The target was the eukaryotic small nuclear ribonucleoprotein E.

Target sequence: MASTKVQRIMTQPINLIFRFLQSKARIQIWLFEQKDLRIEGRITGFDEYMNLVLDEAEEVSIKKNTRKPLGRILLKGDNITLMMNTGK

Starting nanobody, numbered sequentially along the chain: QVQLVESGGGLVQAGDSLTLSCAASGRTSSIVAVGWFRQHPGKEREFVASIEFSSGSTYYADSVKGRFTISRDDVKNMVYLQMNSLKPEDTAVYYCAAISSYLRGGREKLRAYWGQGTQVTVSS

Folding the sequences together gives this model.
């Protein structure tokens, strides 16, 4: 079920990182205390503080229904609330 | 604190096998997963394989599926990468990384620790 997958992802982030590295899935990342803007991209690496390297990253505004290309970024792990596979 | 040491690299011919080892020391009970990465000359590190300790689940990059196997010896705090049917394209520095979990203020935090790397060279 979709809700069960979301709960597992939120409670076991370690499984997420390696799983997404293997699958090269495009993921959507929800940010701490940010209700509108989300980040999408493909995880390609991480540093020792678990900041994530994302390729082909986009900033997604849910309210404006817009996307801004960001290219390759480093996203601080402490800002991540949720990660999910977009199915793309 | 976790320390990782890779070993087992070397020069081999195409078609040969090698086993890499990742030895963990320090606060090893905090480790929840180990992964292998490799770095080709002039390129960024890429994911190779990983094992999750609690579930035993393994994951492999498409380029190594069927040829590489990751395994764990919990008693010895060792993780192994068995590399069969090696190709020149597998030439790289191989790194292991351990992901530790700890609690701070009741919240789970993660930290990654990396080894120094071991060179694998596959000649044609």
């Amino acid at each position: 079920m979709a809700s069960t997958k979301v709960q597992r992802i939120m409670t076991q982030p370690i499984n997420l990182i390696f799983r997404f590295l293997q699958s090269k899935a495009r993921i959507q990342i929800w940010l701490f205390e940010q209700k509108d803007l989300r980040i999408e991209g493909r995880i390609t690496g991480f540093d020792e503080y678990m900041n994530l390297v994302l390729d082909e990253a986009e900033e997604v505004s849910i309210k404006k229904n817009t996307r801004k290309p960001l290219g390759r970024i480093l996203l601080k792990g402490d800002n991540i609330t949720l990660m999910m596979n977009t199915g793309k | 604190q976790v320390q990782l040491v890779e070993s087992g690299g070397g020069l081999v011919q195409a078609g040969d096998s090698l086993t890499l080892s990742c030895a963990a020391s320090g606060r090893t009970s905090s480790i929840v997963a180990v992964g292998w990465f490799r770095q080709h000359p002039g390129k960024e590190r890429e994911f190779v394989a990983s094992i999750e300790f609690s579930s035993g689940s393994t994951y492999y990059a498409d380029s190594v599926k069927g040829r590489f196997t990751i395994s764990r010896d919990d008693v010895k705090n060792m993780v192994y990468l068995q590399m069969n049917s090696l190709k020149p394209e597998d030439t790289a520095v191989y790194y292991c990384a351990a992901i530790s979990s700890y609690l701070r203020g009741g919240r789970e935090k993660l930290r990654a620790y990396w080894g120094q790397g071991t060179q694998v060279t596959v000649s044609s």

All structures and binding effects described here, however plausible, were computed rather than measured.

## Variant 1: R111A

Arg111, in the binder's CDR3, formed a salt bridge with target Glu48 and lay against Tyr49. Its replacement, R111A, underperformed the starting design in silico. No reliable binding pose emerged, but alanine has neither the charge nor the reach to engage this target loop as arginine did, which probably accounted for the decline.

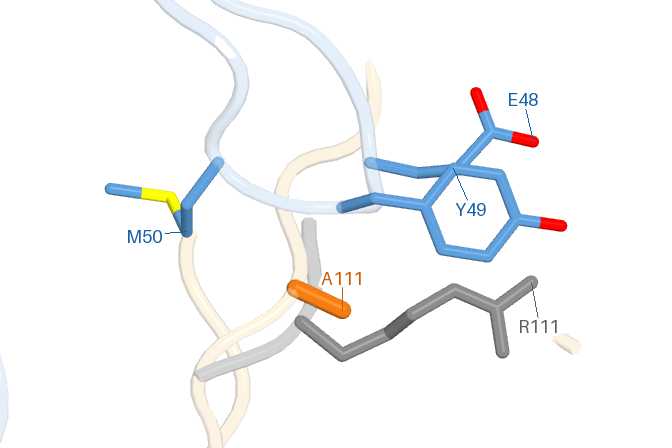
R111A beside target Glu48, Tyr49 and Met50, with the old side chain in gray, the new one in orange and target residues in blue. Here and below, any dashes link polar atoms that lie close in one sampled model; some don't hold up in repeat predictions, and the text doesn't count them.

## Variant 2: A33V

In CDR1, Ala33 rested against Ile14 and Phe18 of the target helix. A33V underperformed in silico, and the starting design remained the baseline. The complex could not be modelled with confidence, so crowding of the helix by the branched side chain was only a tentative explanation.

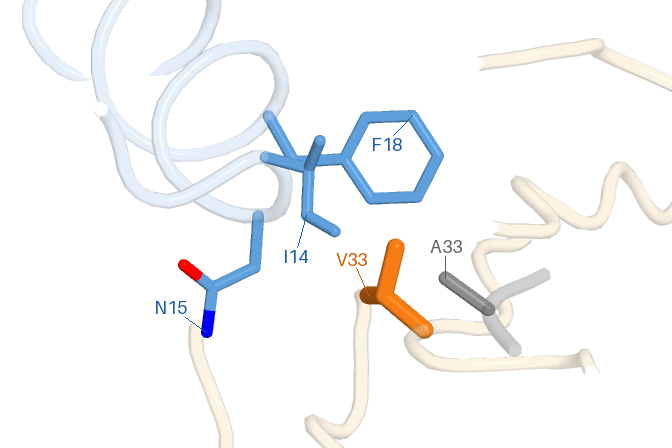
A33V with target Ile14, Asn15 and Phe18.

## Variant 3: R104K

R104K exchanged one positive side chain for another at a CDR3 position with no persistent target contact. The variant outperformed the baseline in silico and replaced it. Lys104 was equally detached from the target, so the contacts did not explain the gain.

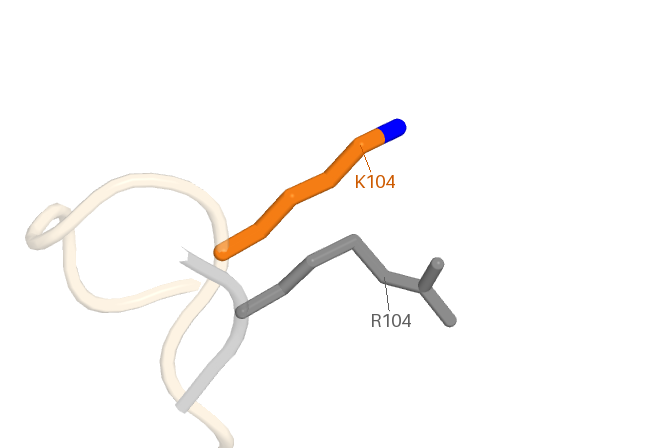
R104K, with no target residue close enough to be drawn.

## Variant 4: E108Q

Glu108 of CDR3 lay against target Met10, and E108Q removed its charge while preserving its size. In silico, this variant underperformed the R104K baseline. Gln108 held no stable contact, and binder Arg111 no longer touched target Tyr49, which suggested a small rearrangement of CDR3.

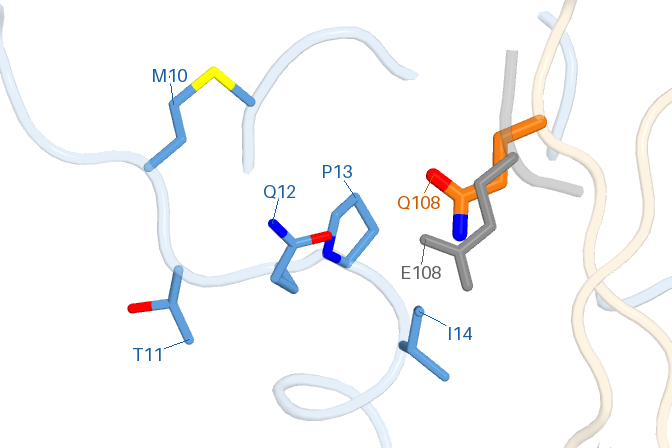
E108Q alongside the target segment from Met10 to Ile14.

## Variant 5: S101R

S101R placed a long, charged side chain at a CDR3 position where serine had made no lasting contact with the target. It underperformed in silico. Arg101 found no partner either, and binder Arg111 again parted from target Tyr49, so the cost may have arisen indirectly through the loop.

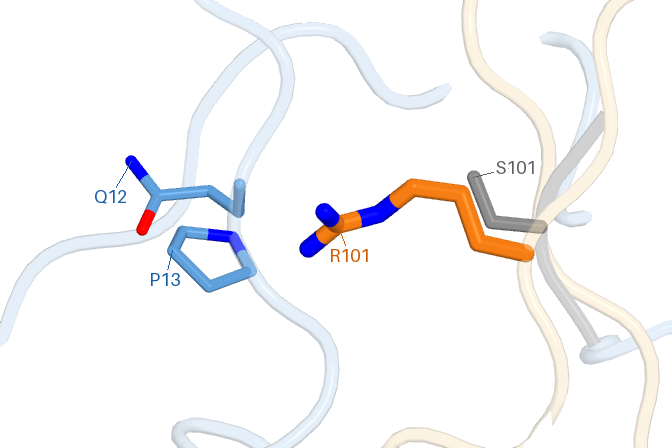
S101R near target Gln12 and Pro13.

## Variant 6: S50G

Ser50, in CDR2, sat against the ring of target Phe18. With S50G, the design outperformed the baseline in silico, and the substitution was carried forward alongside R104K. Gly50 only grazed Phe18 and binder Phe37 lost touch with target Leu21, but the backbone of binder Tyr60 gained a hydrogen bond to target Gln22. Removing a polar hydroxyl from beside the aromatic ring may have let the helix settle more favorably.

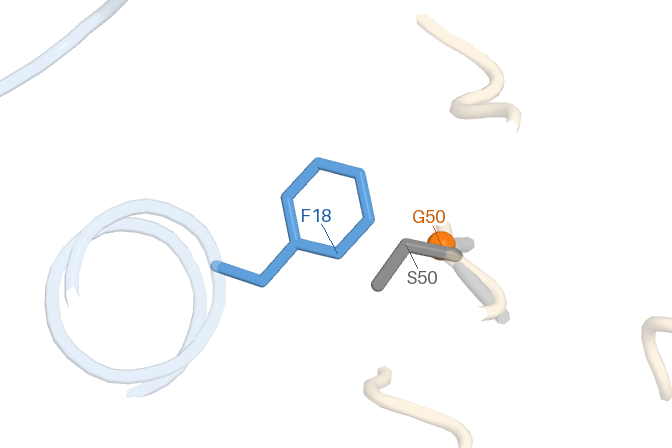
S50G next to target Phe18.

## Variant 7: A33H

A33H introduced an imidazole ring where the CDR1 alanine met target Ile14 and Phe18. The variant underperformed the R104K + S50G baseline in silico. His33 kept both contacts, while binder Phe37 and Ile99 gained contacts with target Leu21 and Phe18, respectively. These additions did not explain the result, although the valine and histidine variants together suggested that the position favored a small side chain.

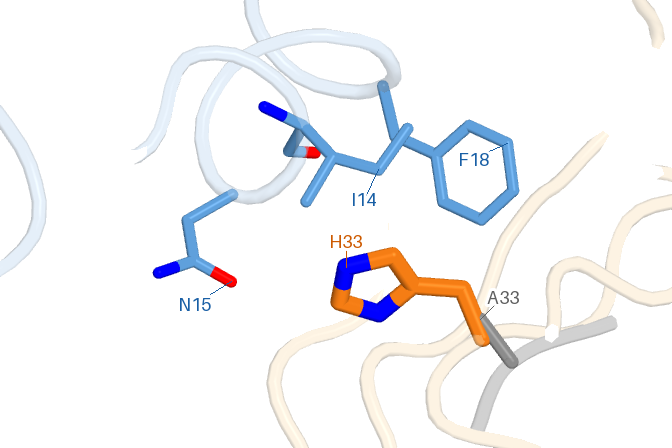
A33H with target Ile14, Asn15 and Phe18.

## Variant 8: G35L

Gly35 of CDR1 made only glancing contact with target Phe18. G35L performed on a par with the baseline in silico and was not retained. Leu35 reached both Phe18 and Phe46 of the target; binder Phe37 gained target Gly45, while binder Phe47 lost Phe18. The benefit of added hydrophobic packing may have been offset by the cost of accommodating leucine.

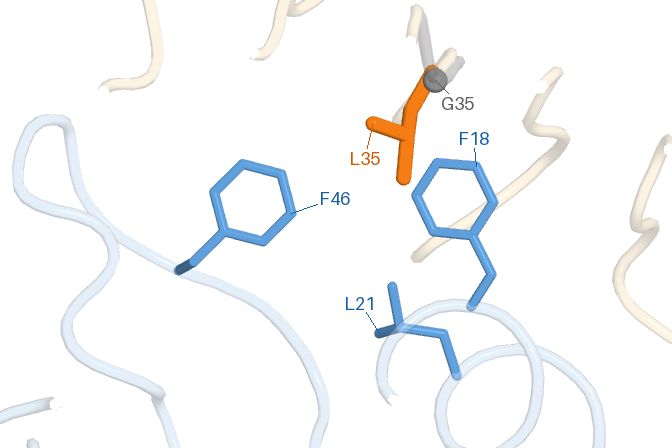
G35L among target Phe18, Leu21 and Phe46.

## Variant 9: G35W

G35W put the largest side chain in place of the same glycine at the edge of target Phe18. It underperformed by a wide margin in silico. No dependable pose was obtained; a rigid indole was probably too large for a space that had tolerated leucine.

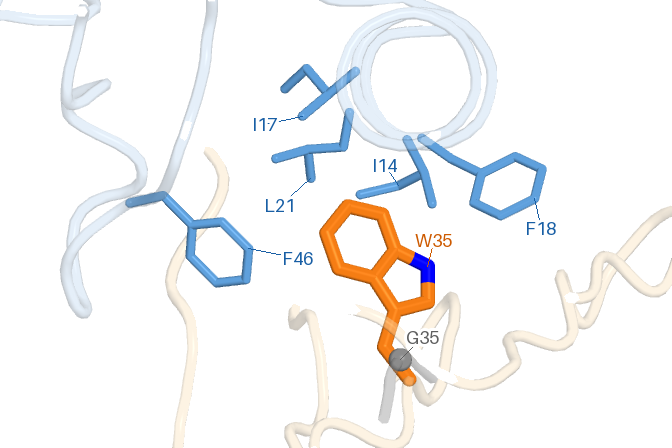
G35W with target Ile14, Ile17, Phe18, Leu21 and Phe46.

## Variant 10: Y59S

Tyr59 of CDR2 lay across Phe18, Arg19 and Gln22 on the target helix. Shortening it through Y59S produced a variant that greatly underperformed in silico. Ser59 merely brushed Phe18 and Arg19, and the binder lost both the Tyr60 hydrogen bond to target Gln22 and the Glu44 contact with target Arg72. New contacts, including a hydrogen bond from binder Asp62 to Gln22, apparently could not replace the broad aromatic surface.

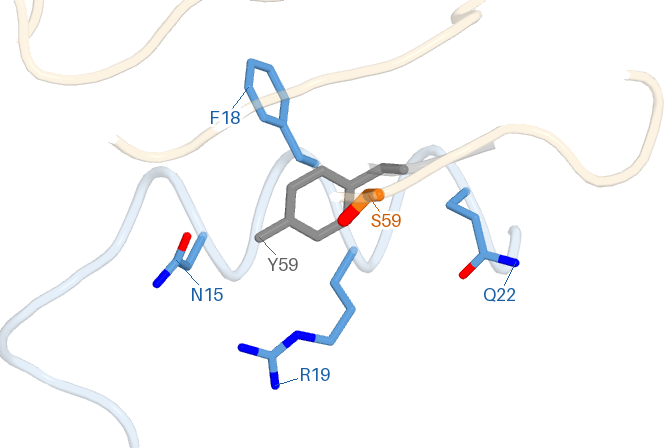
Y59S facing target Asn15, Phe18, Arg19 and Gln22.

## Variant 11: K109G

Lys109 in CDR3 formed a salt bridge with target Asp78, and K109G removed its side chain entirely. The variant roughly matched the baseline in silico and was set aside. Gly109 made no regular contact, implying that the ion pair contributed little to predicted binding, as is common for salt bridges exposed to water.

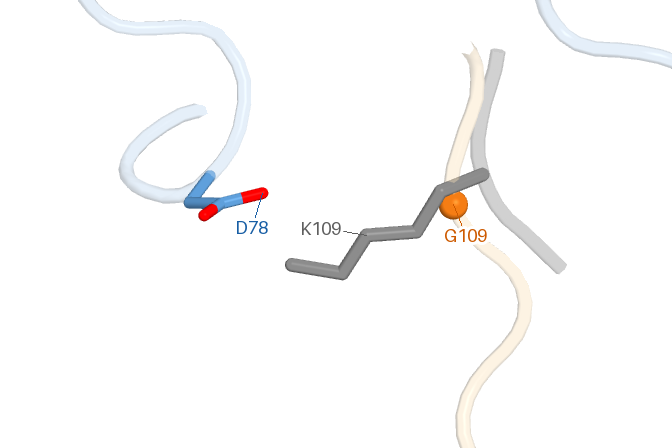
K109G opposite target Asp78.

## Variant 12: A112F

Ala112 of CDR3 nestled against target Phe46 and Glu48 and shared a backbone-to-backbone hydrogen bond with the latter. In silico, A112F underperformed severely. Phe112 touched target Ile17, Phe46, Met50, Asn51 and Leu52, but the hydrogen bond disappeared. Among other shifts, binder Ala33 and Leu110 lost target Ile14 and Met50, respectively. The ring probably displaced the close backbone pairing that alanine had allowed.

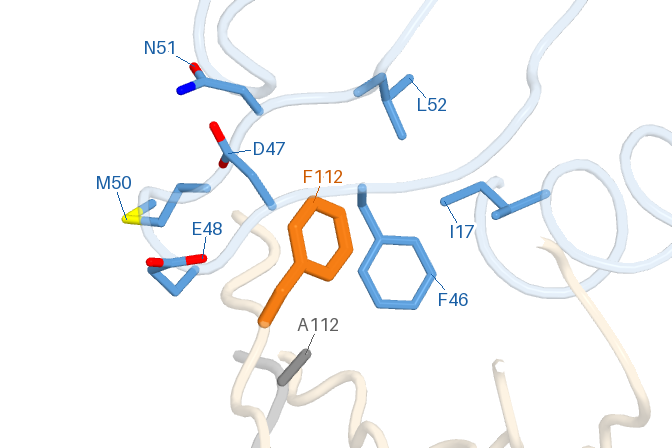
A112F with target Ile17, Phe46, Glu48, Met50, Leu52 and neighboring residues.

## Variant 13: E108K

In the current baseline, Glu108 touched target Met10 and formed a backbone hydrogen bond with target Ile9. Reversing its charge with E108K left performance in silico essentially unchanged, and the baseline stood. Lys108 kept neither contact. The negative charge and the Met10 contact therefore seemed dispensable, and losing them was unlikely to explain the earlier glutamine result.

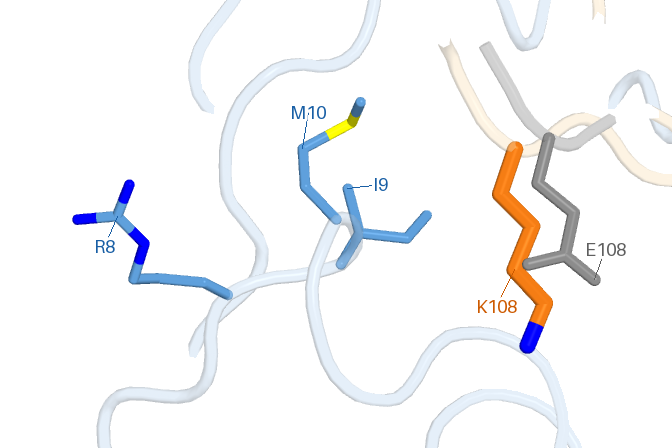
E108K beside target Arg8, Ile9 and Met10.

## Variant 14: Y59H

Y59H substituted a smaller, more polar ring for the tyrosine spanning target Phe18, Arg19 and Gln22. It underperformed in silico, though less sharply than the serine variant. His59 retained Phe18 and Arg19 but not Gln22, and the hydrogen bond from binder Tyr60 to Gln22 was lost. Despite added packing by binder Phe37 and Ile99, histidine seemed to cover too little of the helix.

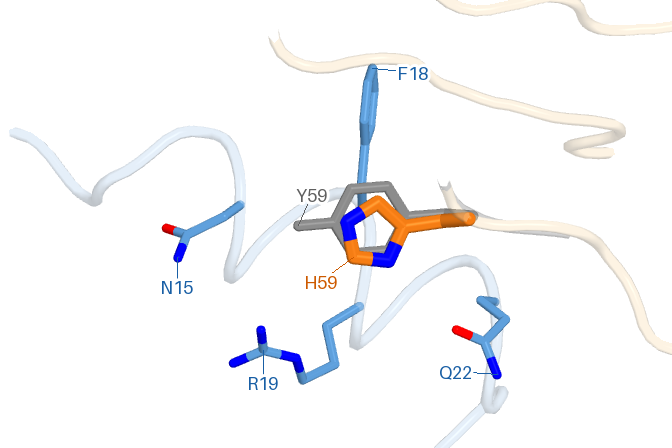
Y59H facing target Asn15, Phe18, Arg19 and Gln22.

## Variant 15: G35E

G35E brought a carboxylate to the CDR1 position where glycine skimmed target Phe18. This variant heavily underperformed the baseline in silico and yielded no trustworthy pose. Because the similarly sized leucine had been tolerated, the likely cause was the burial of an unpaired charge among hydrophobic residues.

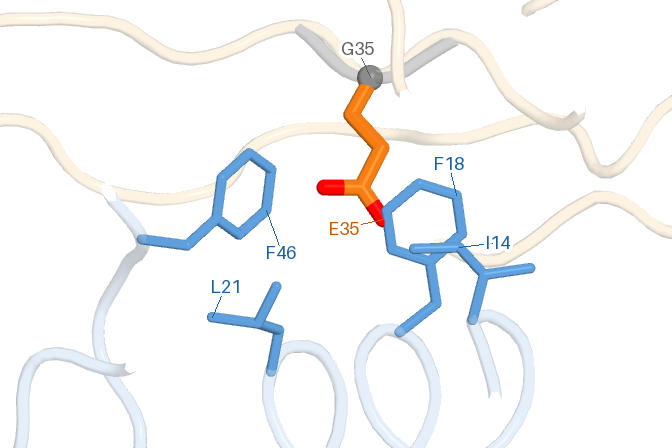
G35E laid onto the earlier design's pose, with target Ile14, Phe18, Leu21 and Phe46.

## Variant 16: Y59R

With Y59R, a flexible cation replaced the aromatic residue covering target Phe18, Arg19 and Gln22. The design underperformed in silico. Arg59 still touched Phe18 and Arg19, but placed its charge near that of Arg19, where repulsion was plausible. As with serine and histidine, both the side-chain contact with Gln22 and the hydrogen bond from binder Tyr60 were lost, pointing to a shared cause.

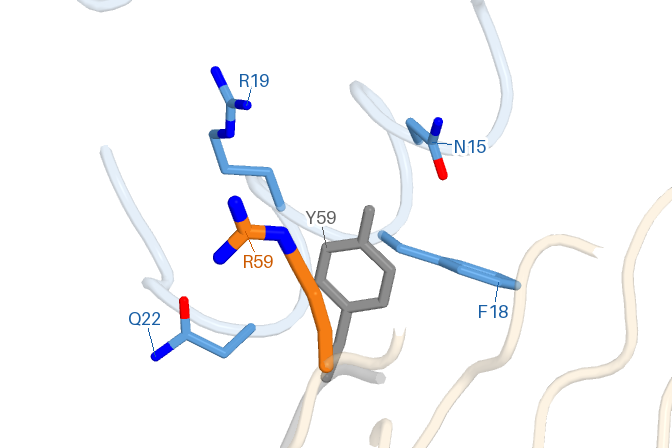
Y59R facing target Asn15, Phe18, Arg19 and Gln22.

## Variant 17: R107H

Arg107 of CDR3 had only marginal contact with target Ile9. R107H was about level with the baseline in silico and was not adopted. His107 made no consistent contact, in keeping with a peripheral position that contributed little.

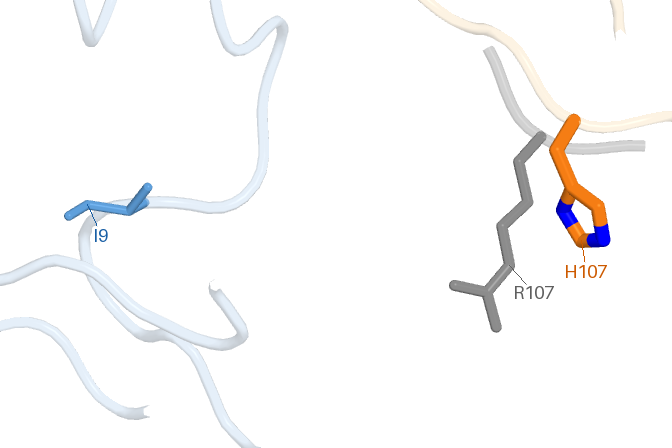
R107H near target Ile9.

## Variant 18: G35A

G35A added a single methyl group to the CDR1 glycine bordering target Phe18. The variant outperformed the baseline in silico, giving a new baseline of R104K + S50G + G35A. Ala35 packed against Phe18, as did binder Ile99, and binder Phe37 gained target Gly45, although binder Phe47 lost Phe18. The methyl group probably filled a small hydrophobic gap without the bulk of leucine or tryptophan or the charge of glutamate.

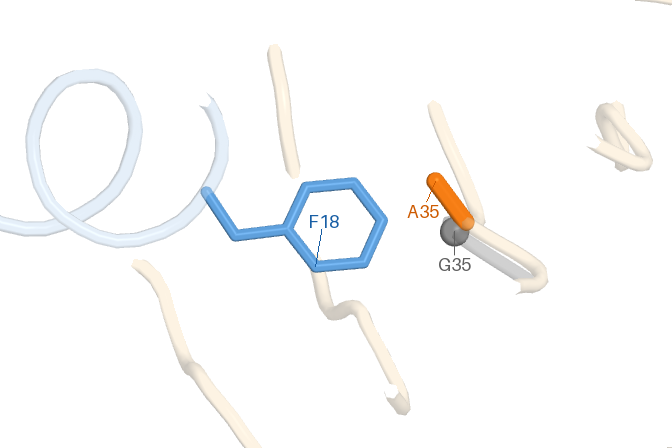
G35A next to target Phe18.

## Variant 19: I99V

Ile99 of CDR3 contacted target Ile14, Phe18 and Phe46, and I99V shortened it by one carbon. In silico, the variant was comparable to the baseline, which was kept. Val99 held Ile14 and Phe46 and traded Phe18 for Met50, while binder Ala97 gained target Phe46. Either branched hydrophobic residue appeared to suit this patch.

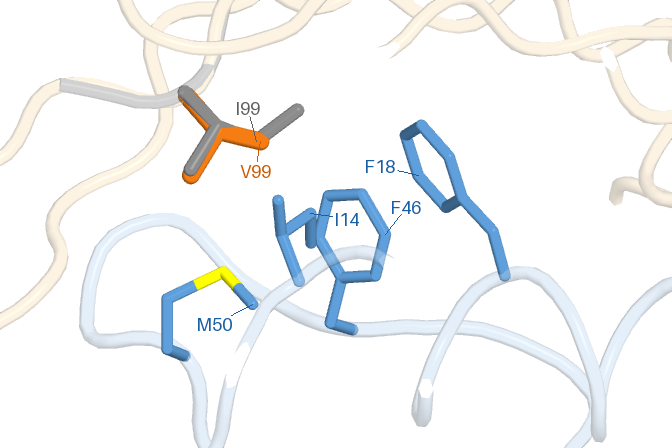
I99V among target Ile14, Phe18, Phe46 and Met50.

## Final design and target preferences

The best design was G35A + S50G + R104K, which far outperformed the starting nanobody in silico and had a confidently predicted interface.

Final sequence: QVQLVESGGGLVQAGDSLTLSCAASGRTSSIVAVAWFRQHPGKEREFVAGIEFSSGSTYYADSVKGRFTISRDDVKNMVYLQMNSLKPEDTAVYYCAAISSYLKGGREKLRAYWGQGTQVTVSS

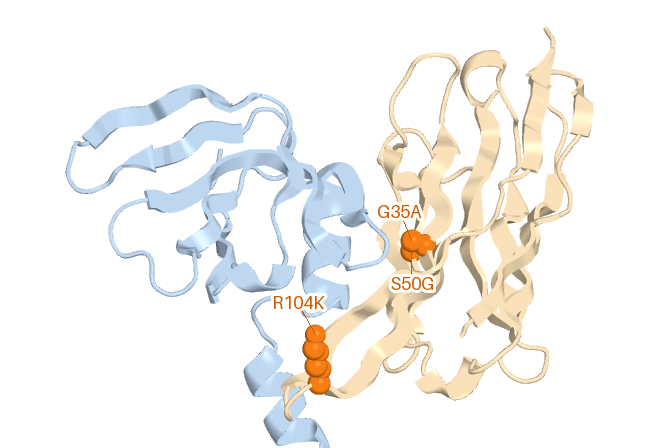
The final complex, with the target in pale blue, the binder in pale orange and side chains that differ from the start as orange spheres.

The predictions favored a close, nonpolar fit over target Ile14, Phe18 and Phe46. Around Phe18, the binder did best with small residues: alanine at 33 and 35 and glycine at 50. Position 99 accepted isoleucine or valine, and framework Phe37, Phe47 and Trp114, which were never varied, covered the adjoining hydrophobic surface.

Two flanking sites also carried the modelled interface. On the helix, target Phe18, Arg19 and Gln22 favored tyrosine at binder position 59, accompanied by the Tyr60 backbone hydrogen bond. At the target's Glu48 and Tyr49 loop, the preference was for alanine at 112, which permitted backbone pairing, and arginine at 111, although its salt bridge was absent from the final model. Lysine was favored over arginine at 104 for no evident reason, whereas the side chains at 107 and 109 mattered little.

The predictions argued against valine or histidine at 33, tryptophan or a negative charge at 35, a bulky ring at 112, and any tested replacement of Tyr59, as well as arginine at 101 and glutamine at 108. Overall, this target favored a snug fit that preserved backbone hydrogen bonds over simply adding contacts.